Student: The target is a DUF2383 domain-containing protein from Parapedobacter.

Target sequence: MELQLSANLGVLNDLIDVNGQRIWSYQGLLAGTDDKRRDEQLNLIVEEVVIQGQRLQEELELEYVDLAQDLPVKGATSGTVLHAWDLVMSLFADERSKSIRELLGKGERAFITAYRHAGAHPALVPPVNRLIQRQARELSLFYSRYKRFYQSCRLIWRR

Starting minibinder sequence: MLFLFGPLLTDREKKIYLEAVEEFERAVERADGSAEALRRELEEIYERAKERLGGSGPLILHDFEFKIPMYLRRWVARR

Tutor: Every structure and effect here is a computer prediction, with no experimental confirmation.

Student: Binder F66, in helix 3, rests against target G20, Q21 and W24. How would F66S change the interaction?

Tutor: It is predicted to weaken it greatly. The variant has no reliable placement on the target. Serine is probably too small and polar to cover the surface that glycine leaves open beside W24.

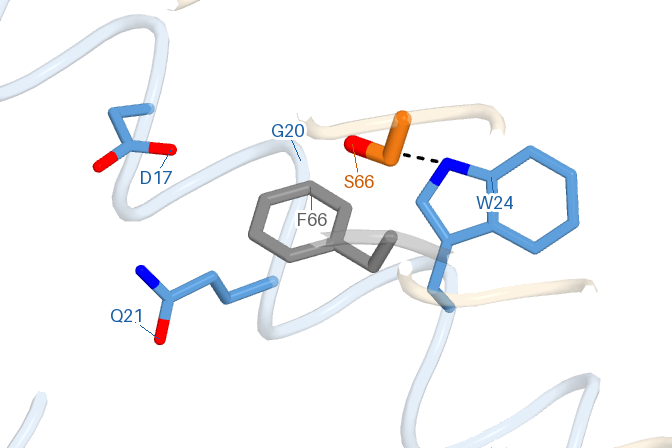
F66S beside target D17, G20, Q21 and W24, with the old side chain gray, the new one orange and target residues blue. Each close-up shows one of several predicted models, with close polar atoms joined by dashes; the discussion ignores those that don't recur across predictions.

Student: Binder loop residue L2 touches target M89, and its backbone hydrogen-bonds to target D86. What is your best estimate for L2Y?

Tutor: Binding is roughly preserved, by this estimate, so the parent stays. Tyrosine keeps both contacts, suggesting room for a ring. Elsewhere, binder L4 gains target L104 and binder L59 loses target G28.

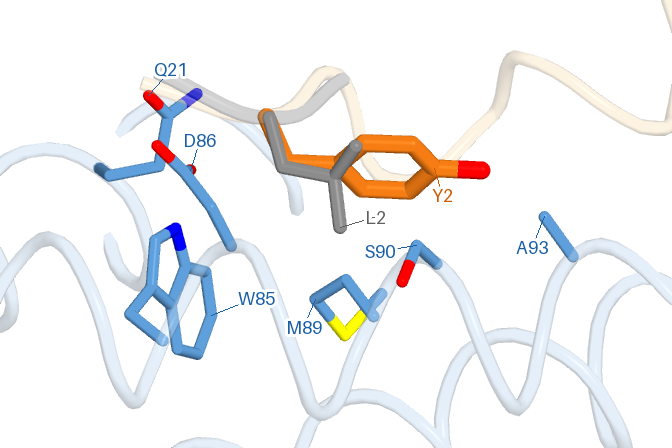
L2Y beside target Q21, W85, D86, M89, S90 and A93.

Student: Binder A77, in helix 3, grazes target A76. Which way, if any, does binding move with A77L?

Tutor: Upward: predicted binding improves, and this variant becomes the parent. Leucine brushes target N13, Y64, K74 and G75. Its longer reach may help, though such light contacts are a thin explanation.

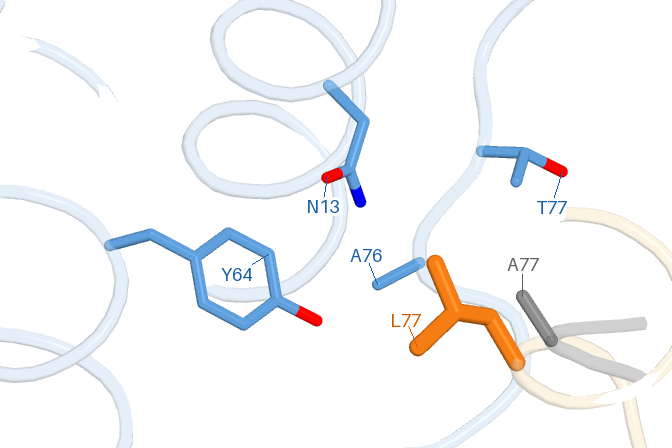
A77L beside target N13, Y64, A76 and T77.

Student: In binder helix 3, L59 touches target G28, while F66 covers target G20, Q21 and W24. How would L59P/F66Q change the interaction?

Tutor: It would be expected to weaken it sharply, and no dependable bound arrangement emerges. Proline may distort the helix and glutamine lacks the aromatic face, but their effects cannot be separated.

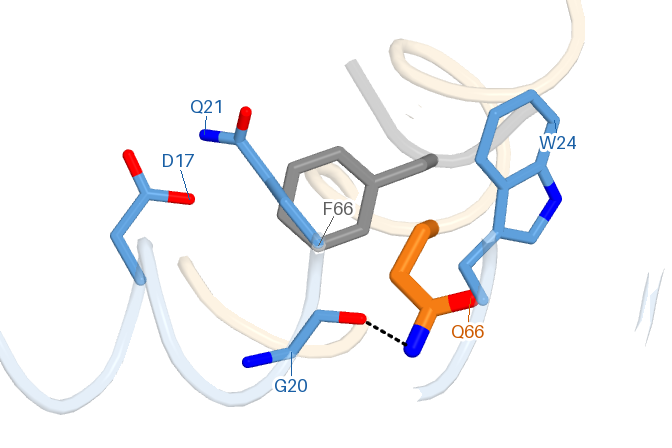
F66Q beside target D17, G20, Q21 and W24.

Student: Could you estimate the effect of F66E, replacing that same ring over target G20, Q21 and W24?

Tutor: It weakens binding greatly, by this estimate, leaving the binder's position uncertain. Losing the ring is the likely cause, and a negative charge near target D17 may add to the cost.

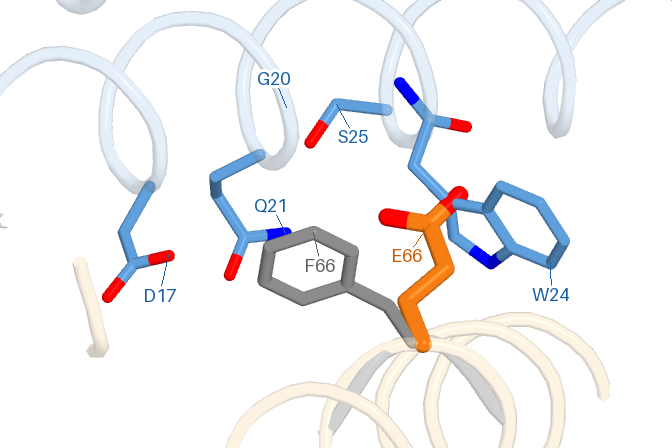
F66E, overlaid on the parent's pose, beside target D17, G20, Q21, W24 and S25.

Student: In the parent, binder L2 touches target W85 and M89 and bonds to D86, while binder E13, in helix 1, has no steady contact. Which direction for L2M/E13W?

Tutor: Downward: predicted binding deteriorates badly. Methionine keeps target D86 and M89 but loses W85, and the tryptophan finds no lasting partner. These small contact changes do not explain so large a drop.

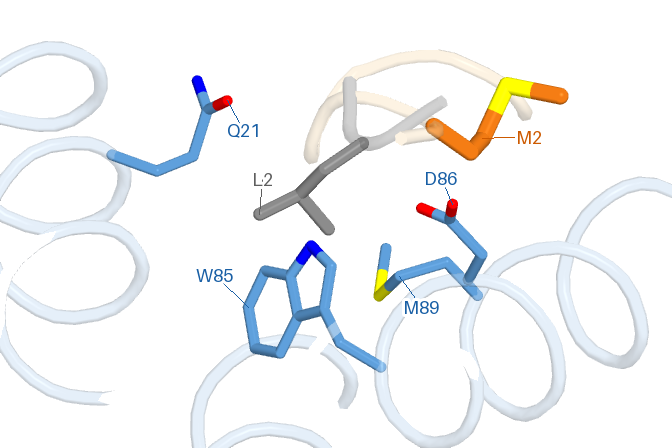
L2M beside target Q21, W85, D86 and M89.

Student: Binder L59 touches target G28, and its helix 3 neighbor H62 nestles against target W24 and G28, hydrogen-bonding to both. How would L59I/H62Y change the interaction?

Tutor: It would weaken it severely in the prediction, with no trustworthy pose. Tyrosine may not reproduce histidine's bonding geometry, and isoleucine's branching may fit poorly. Either could be responsible.

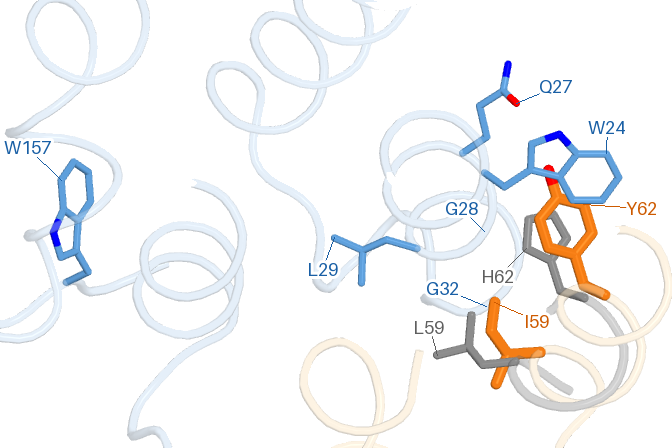
L59I/H62Y beside target W24, Q27, G28, L29, G32 and W157.

Student: Binder D63, in helix 3, hydrogen-bonds to target Q21, part of the patch under binder F66. What is your estimate for D63S/F66L?

Tutor: Much weaker binding, by this estimate, and the binder cannot be placed with confidence. Leucine is hydrophobic but may be a poor substitute for a flat ring, although D63S could also contribute.

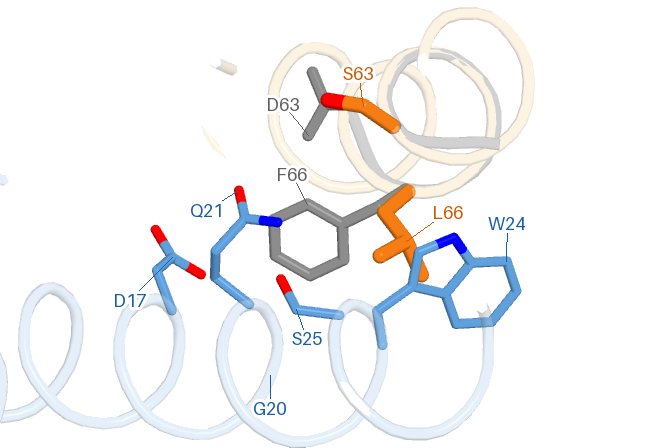
D63S/F66L, overlaid on the parent's pose, beside target D17, G20, Q21, W24 and S25.

Student: Binder L2 contacts target W85, D86 and M89, while binder Y71, in helix 3, has no stable target partner. Which direction for L2Y/Y71L?

Tutor: Upward: modelled binding improves, and both mutations join A77L in the parent. Y2 keeps the same contacts, L71 stays off the target, and binder L8 gains target K98. L2Y alone is neutral in the starting design, so Y71L may help indirectly, but neither is isolated in this parent.

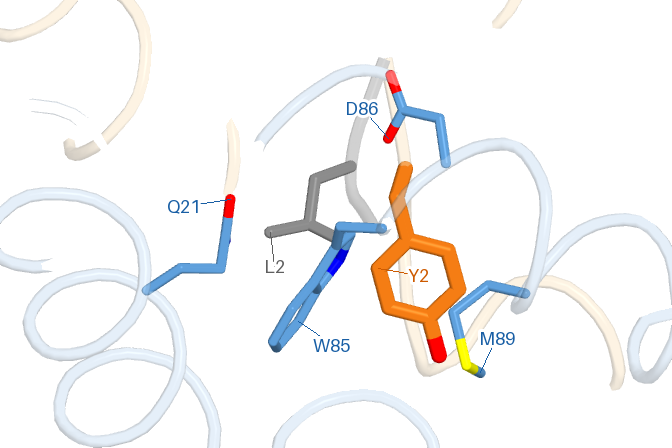
L2Y beside target Q21, W85, D86 and M89.

Student: How would H62K change the interaction, given the histidine's packing and hydrogen bonds with target W24 and G28?

Tutor: It is predicted to weaken it greatly. Lysine only skims target W24 and A31, the hydrogen bonds vanish, and binder L4 loses target L104. A flexible, charged chain probably cannot replace a ring that packs and bonds at once.

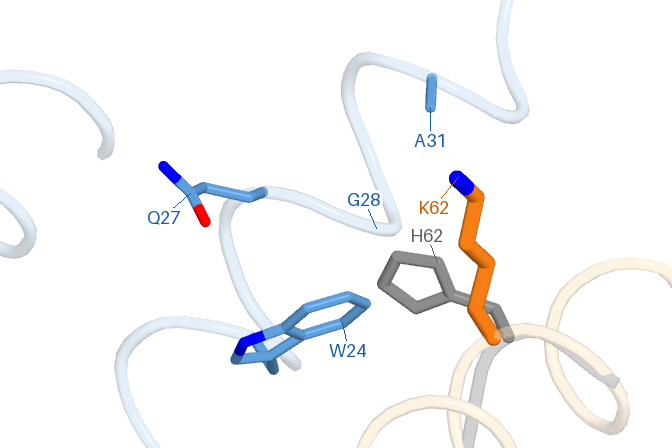
H62K beside target W24, Q27, G28 and A31.

Student: Binder loop residue L4 touches target L104, and binder H62 holds target W24 and G28. Could you estimate L4F/H62F?

Tutor: Far weaker binding, by this estimate. F4 reaches target S25, W85, L104 and G107. F62 lies against target W24, Q27 and G28, keeping only the hydrogen bond from its own backbone. Binder R79 gains a backbone bond to target K74, while binder F5 and L8 lose target L104 and K98, respectively. The missing histidine bonds may outweigh the added packing, though this pair cannot establish that.

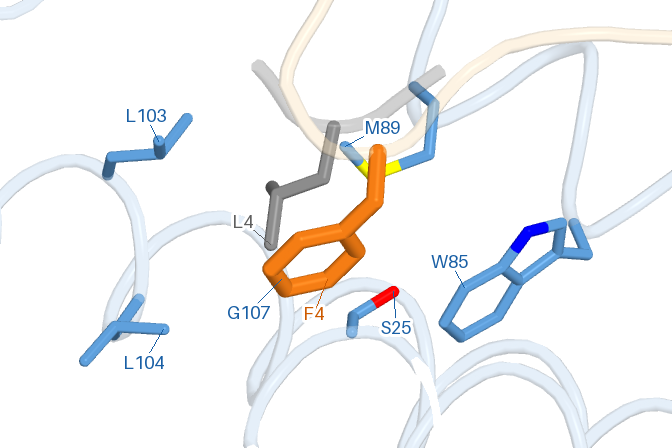
L4F beside target S25, W85, M89, L103, L104 and G107.

Student: For H62W, at that same site on target W24 and G28, what is the direction of any change?

Tutor: Essentially no change is predicted, so the parent keeps histidine. Tryptophan contacts target W24, Q27, G28 and A31 and retains hydrogen bonding to W24, including its backbone, while binder L4 loses target L104. Like histidine, tryptophan has a ring NH, which may be why it is tolerated.

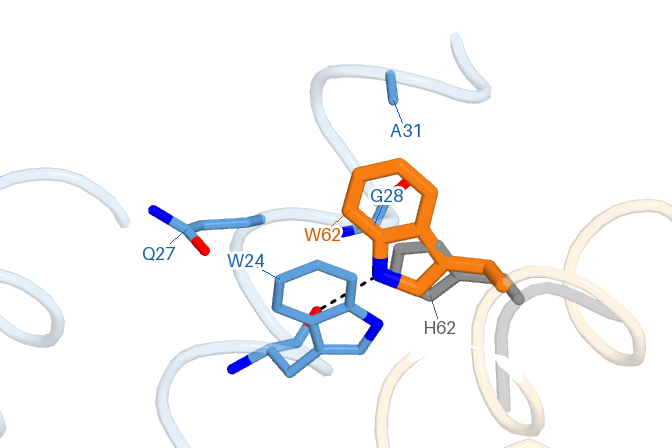
H62W beside target W24, Q27, G28 and A31.

Student: Binder L4 touches target L104, and binder R73, in helix 3, forms a salt bridge with target D17. How would L4K/R73Y change the interaction?

Tutor: It would be expected to weaken it drastically, with no convincing pose. Lysine brings charge to a hydrophobic patch, and tyrosine cannot form the salt bridge. Either or both could explain the loss.

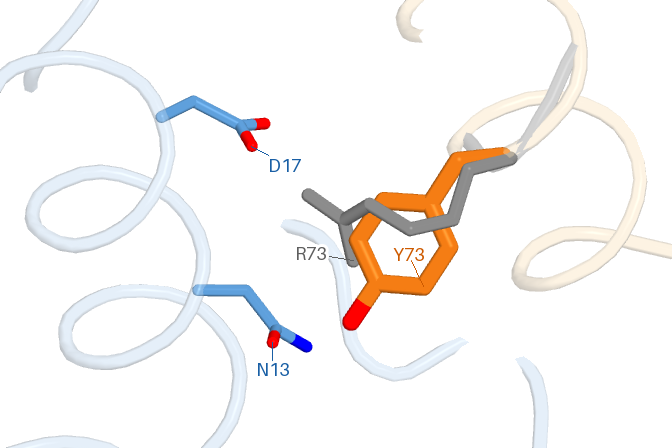
R73Y, overlaid on the parent's pose, beside target N13 and D17.

Student: What is your estimate for F66T, at the binder position covering target G20, Q21 and W24?

Tutor: It weakens binding greatly, by this estimate, and no reliable complex emerges. Threonine is small, polar and less suited to helices, so it probably leaves that patch uncovered.

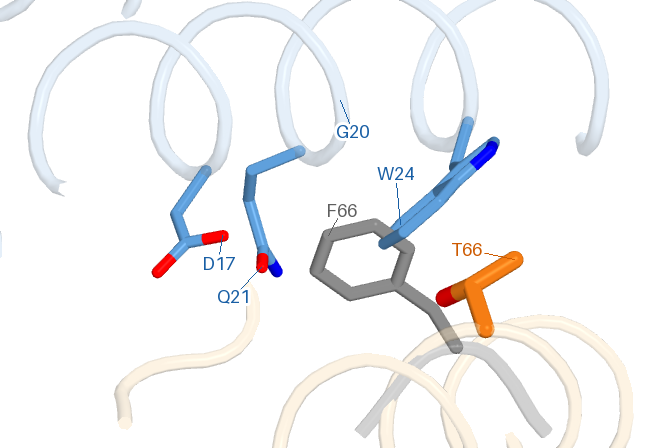
F66T beside target D17, G20, Q21 and W24.

Student: Which direction for H62F alone, replacing the histidine bonded to target W24 and G28?

Tutor: Downward: predicted binding falls steeply, even without L4F. Phenylalanine meets target W24, Q27 and G28 but makes no hydrogen bonds, and binder L8 loses target K98. The position seems to need a ring with an NH donor, which histidine and tryptophan have and lysine, tyrosine and phenylalanine lack.

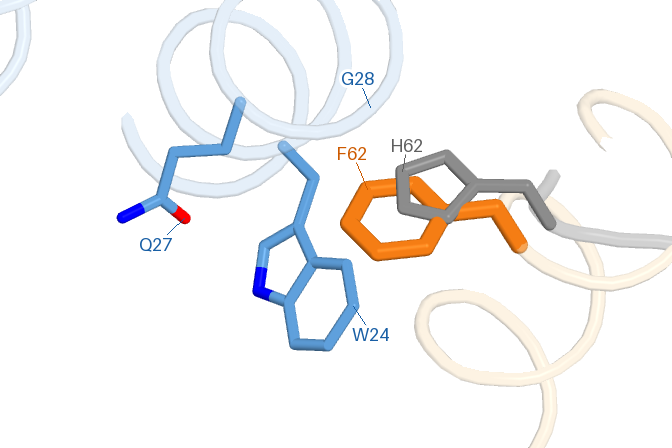
H62F beside target W24, Q27 and G28.

Student: In the binder loop, Y2 contacts target W85, D86 and M89, and L8 touches target K98 and L103. How would Y2F/L8V change the interaction?

Tutor: It is predicted to weaken it. F2 touches target Q21, W85 and M89 but loses the backbone bond to D86. V8 scarcely reaches target L103, and binder L4 loses target L104. The loop probably sits less snugly, though neither mutation can be singled out.

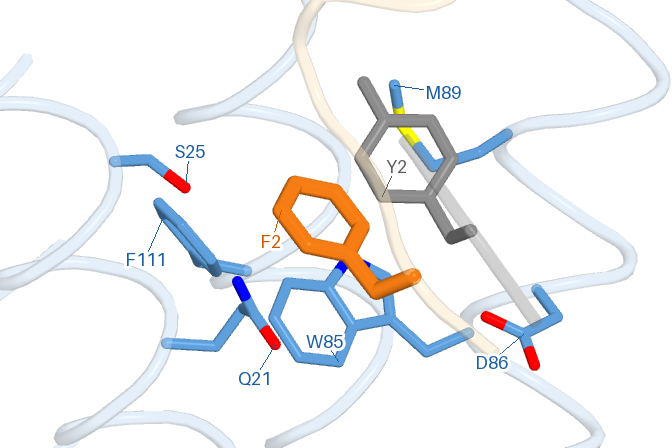
Y2F beside target Q21, S25, W85, D86, M89 and F111.

Student: Binder R74, in helix 3, forms salt bridges with target D14 and D17 and leans on target T77. Could you estimate R74L?

Tutor: Much weaker binding, by this estimate, with no well-defined pose. Leucine cannot pair with either aspartate, which suggests that this acidic patch needs a long, positively charged partner.

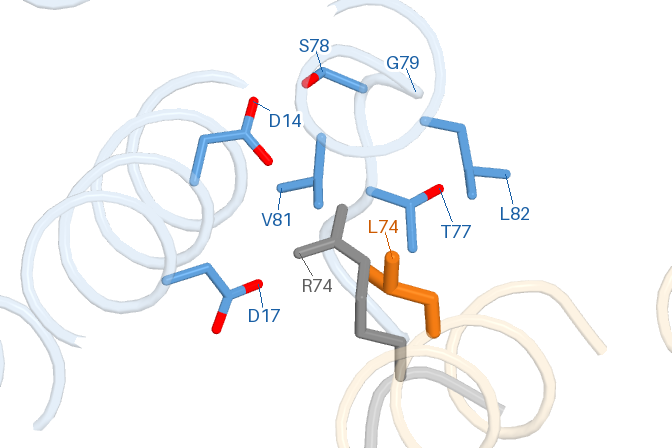
R74L beside target D14, D17, T77, S78, G79, V81 and L82.

Student: Binder E65, in helix 3, just brushes target W24, while binder F66 covers target G20, Q21 and W24. Which direction for E65D/F66V?

Tutor: Downward: computed binding deteriorates severely, and the placement is unreliable. Losing the ring would fit every other F66 variant, although aspartate, a poorer helix former than glutamate, may contribute.

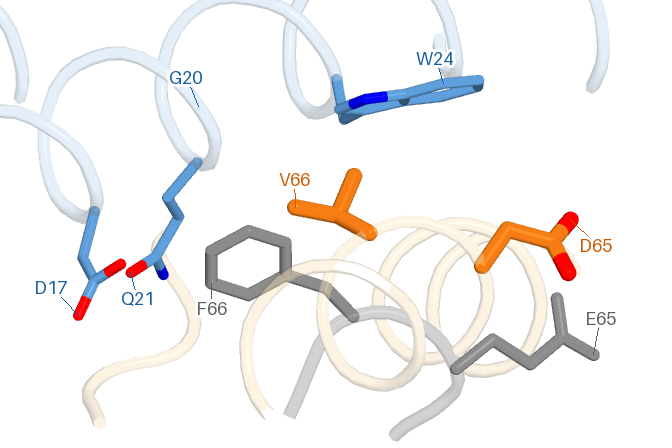
E65D/F66V beside target D17, G20, Q21 and W24.

Student: Neither G6, in the binder's loop, nor I60, in its helix 3, consistently touches the target. How would G6L/I60V change the interaction?

Tutor: It is predicted to strengthen it, and both mutations are kept. L6 now meets target A93, V60 has no steady contact, and binder L4 and P7 gain target F92. Leucine may add hydrophobic contact and steady the loop, but an indirect effect of I60V remains possible.

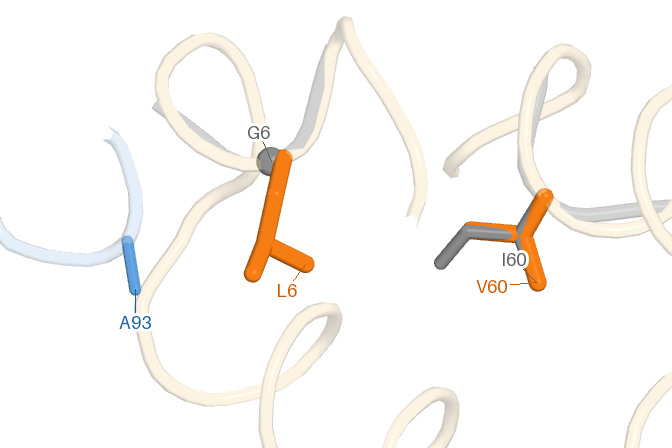
G6L/I60V with target A93.

Student: Which design is best overall?

Tutor: The one carrying L2Y/G6L/I60V/Y71L/A77L. Its predicted binding is far better than the starting design's, and its interface is modelled with confidence.

Final sequence: MYFLFLPLLTDREKKIYLEAVEEFERAVERADGSAEALRRELEEIYERAKERLGGSGPLVLHDFEFKIPMLLRRWVLRR

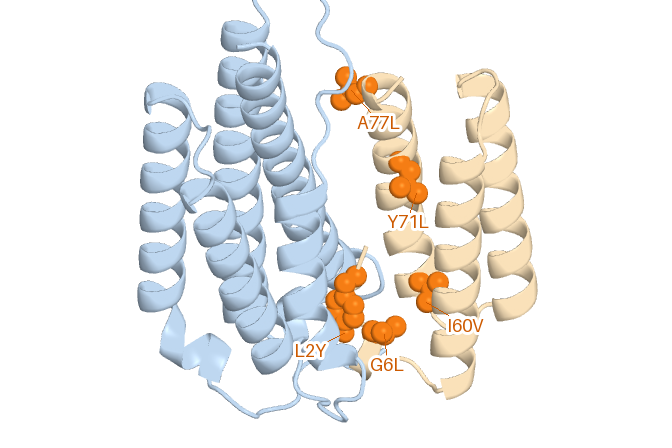
The final complex, with the target pale blue, the binder pale orange and side chains that differ from the start as orange spheres.

Student: What does this target want from a binder?

Tutor: The predictions favor a helix with three anchors. Phenylalanine at binder position 66 covers target G20, Q21 and W24. Histidine at 62, or about equally tryptophan, offers target W24 and G28 a ring that can also hydrogen-bond. Arginine at 74 pairs with target D14 and D17, probably supported by binder R73.

They also favor leucine at binder position 77 and a hydrophobic loop, Y2 and L4 through L8, spread over target residues including M89, F92, A93, L103 and L104. The loop's gains come paired with Y71L and I60V, so the credit is shared.

They disfavor small, polar or aliphatic replacements at 66, side chains without a ring NH at 62, and removing the charge at 74. Paired mutations also suggest caution about removing the charge at 73, adding one at 4 or shortening the side chain at 8.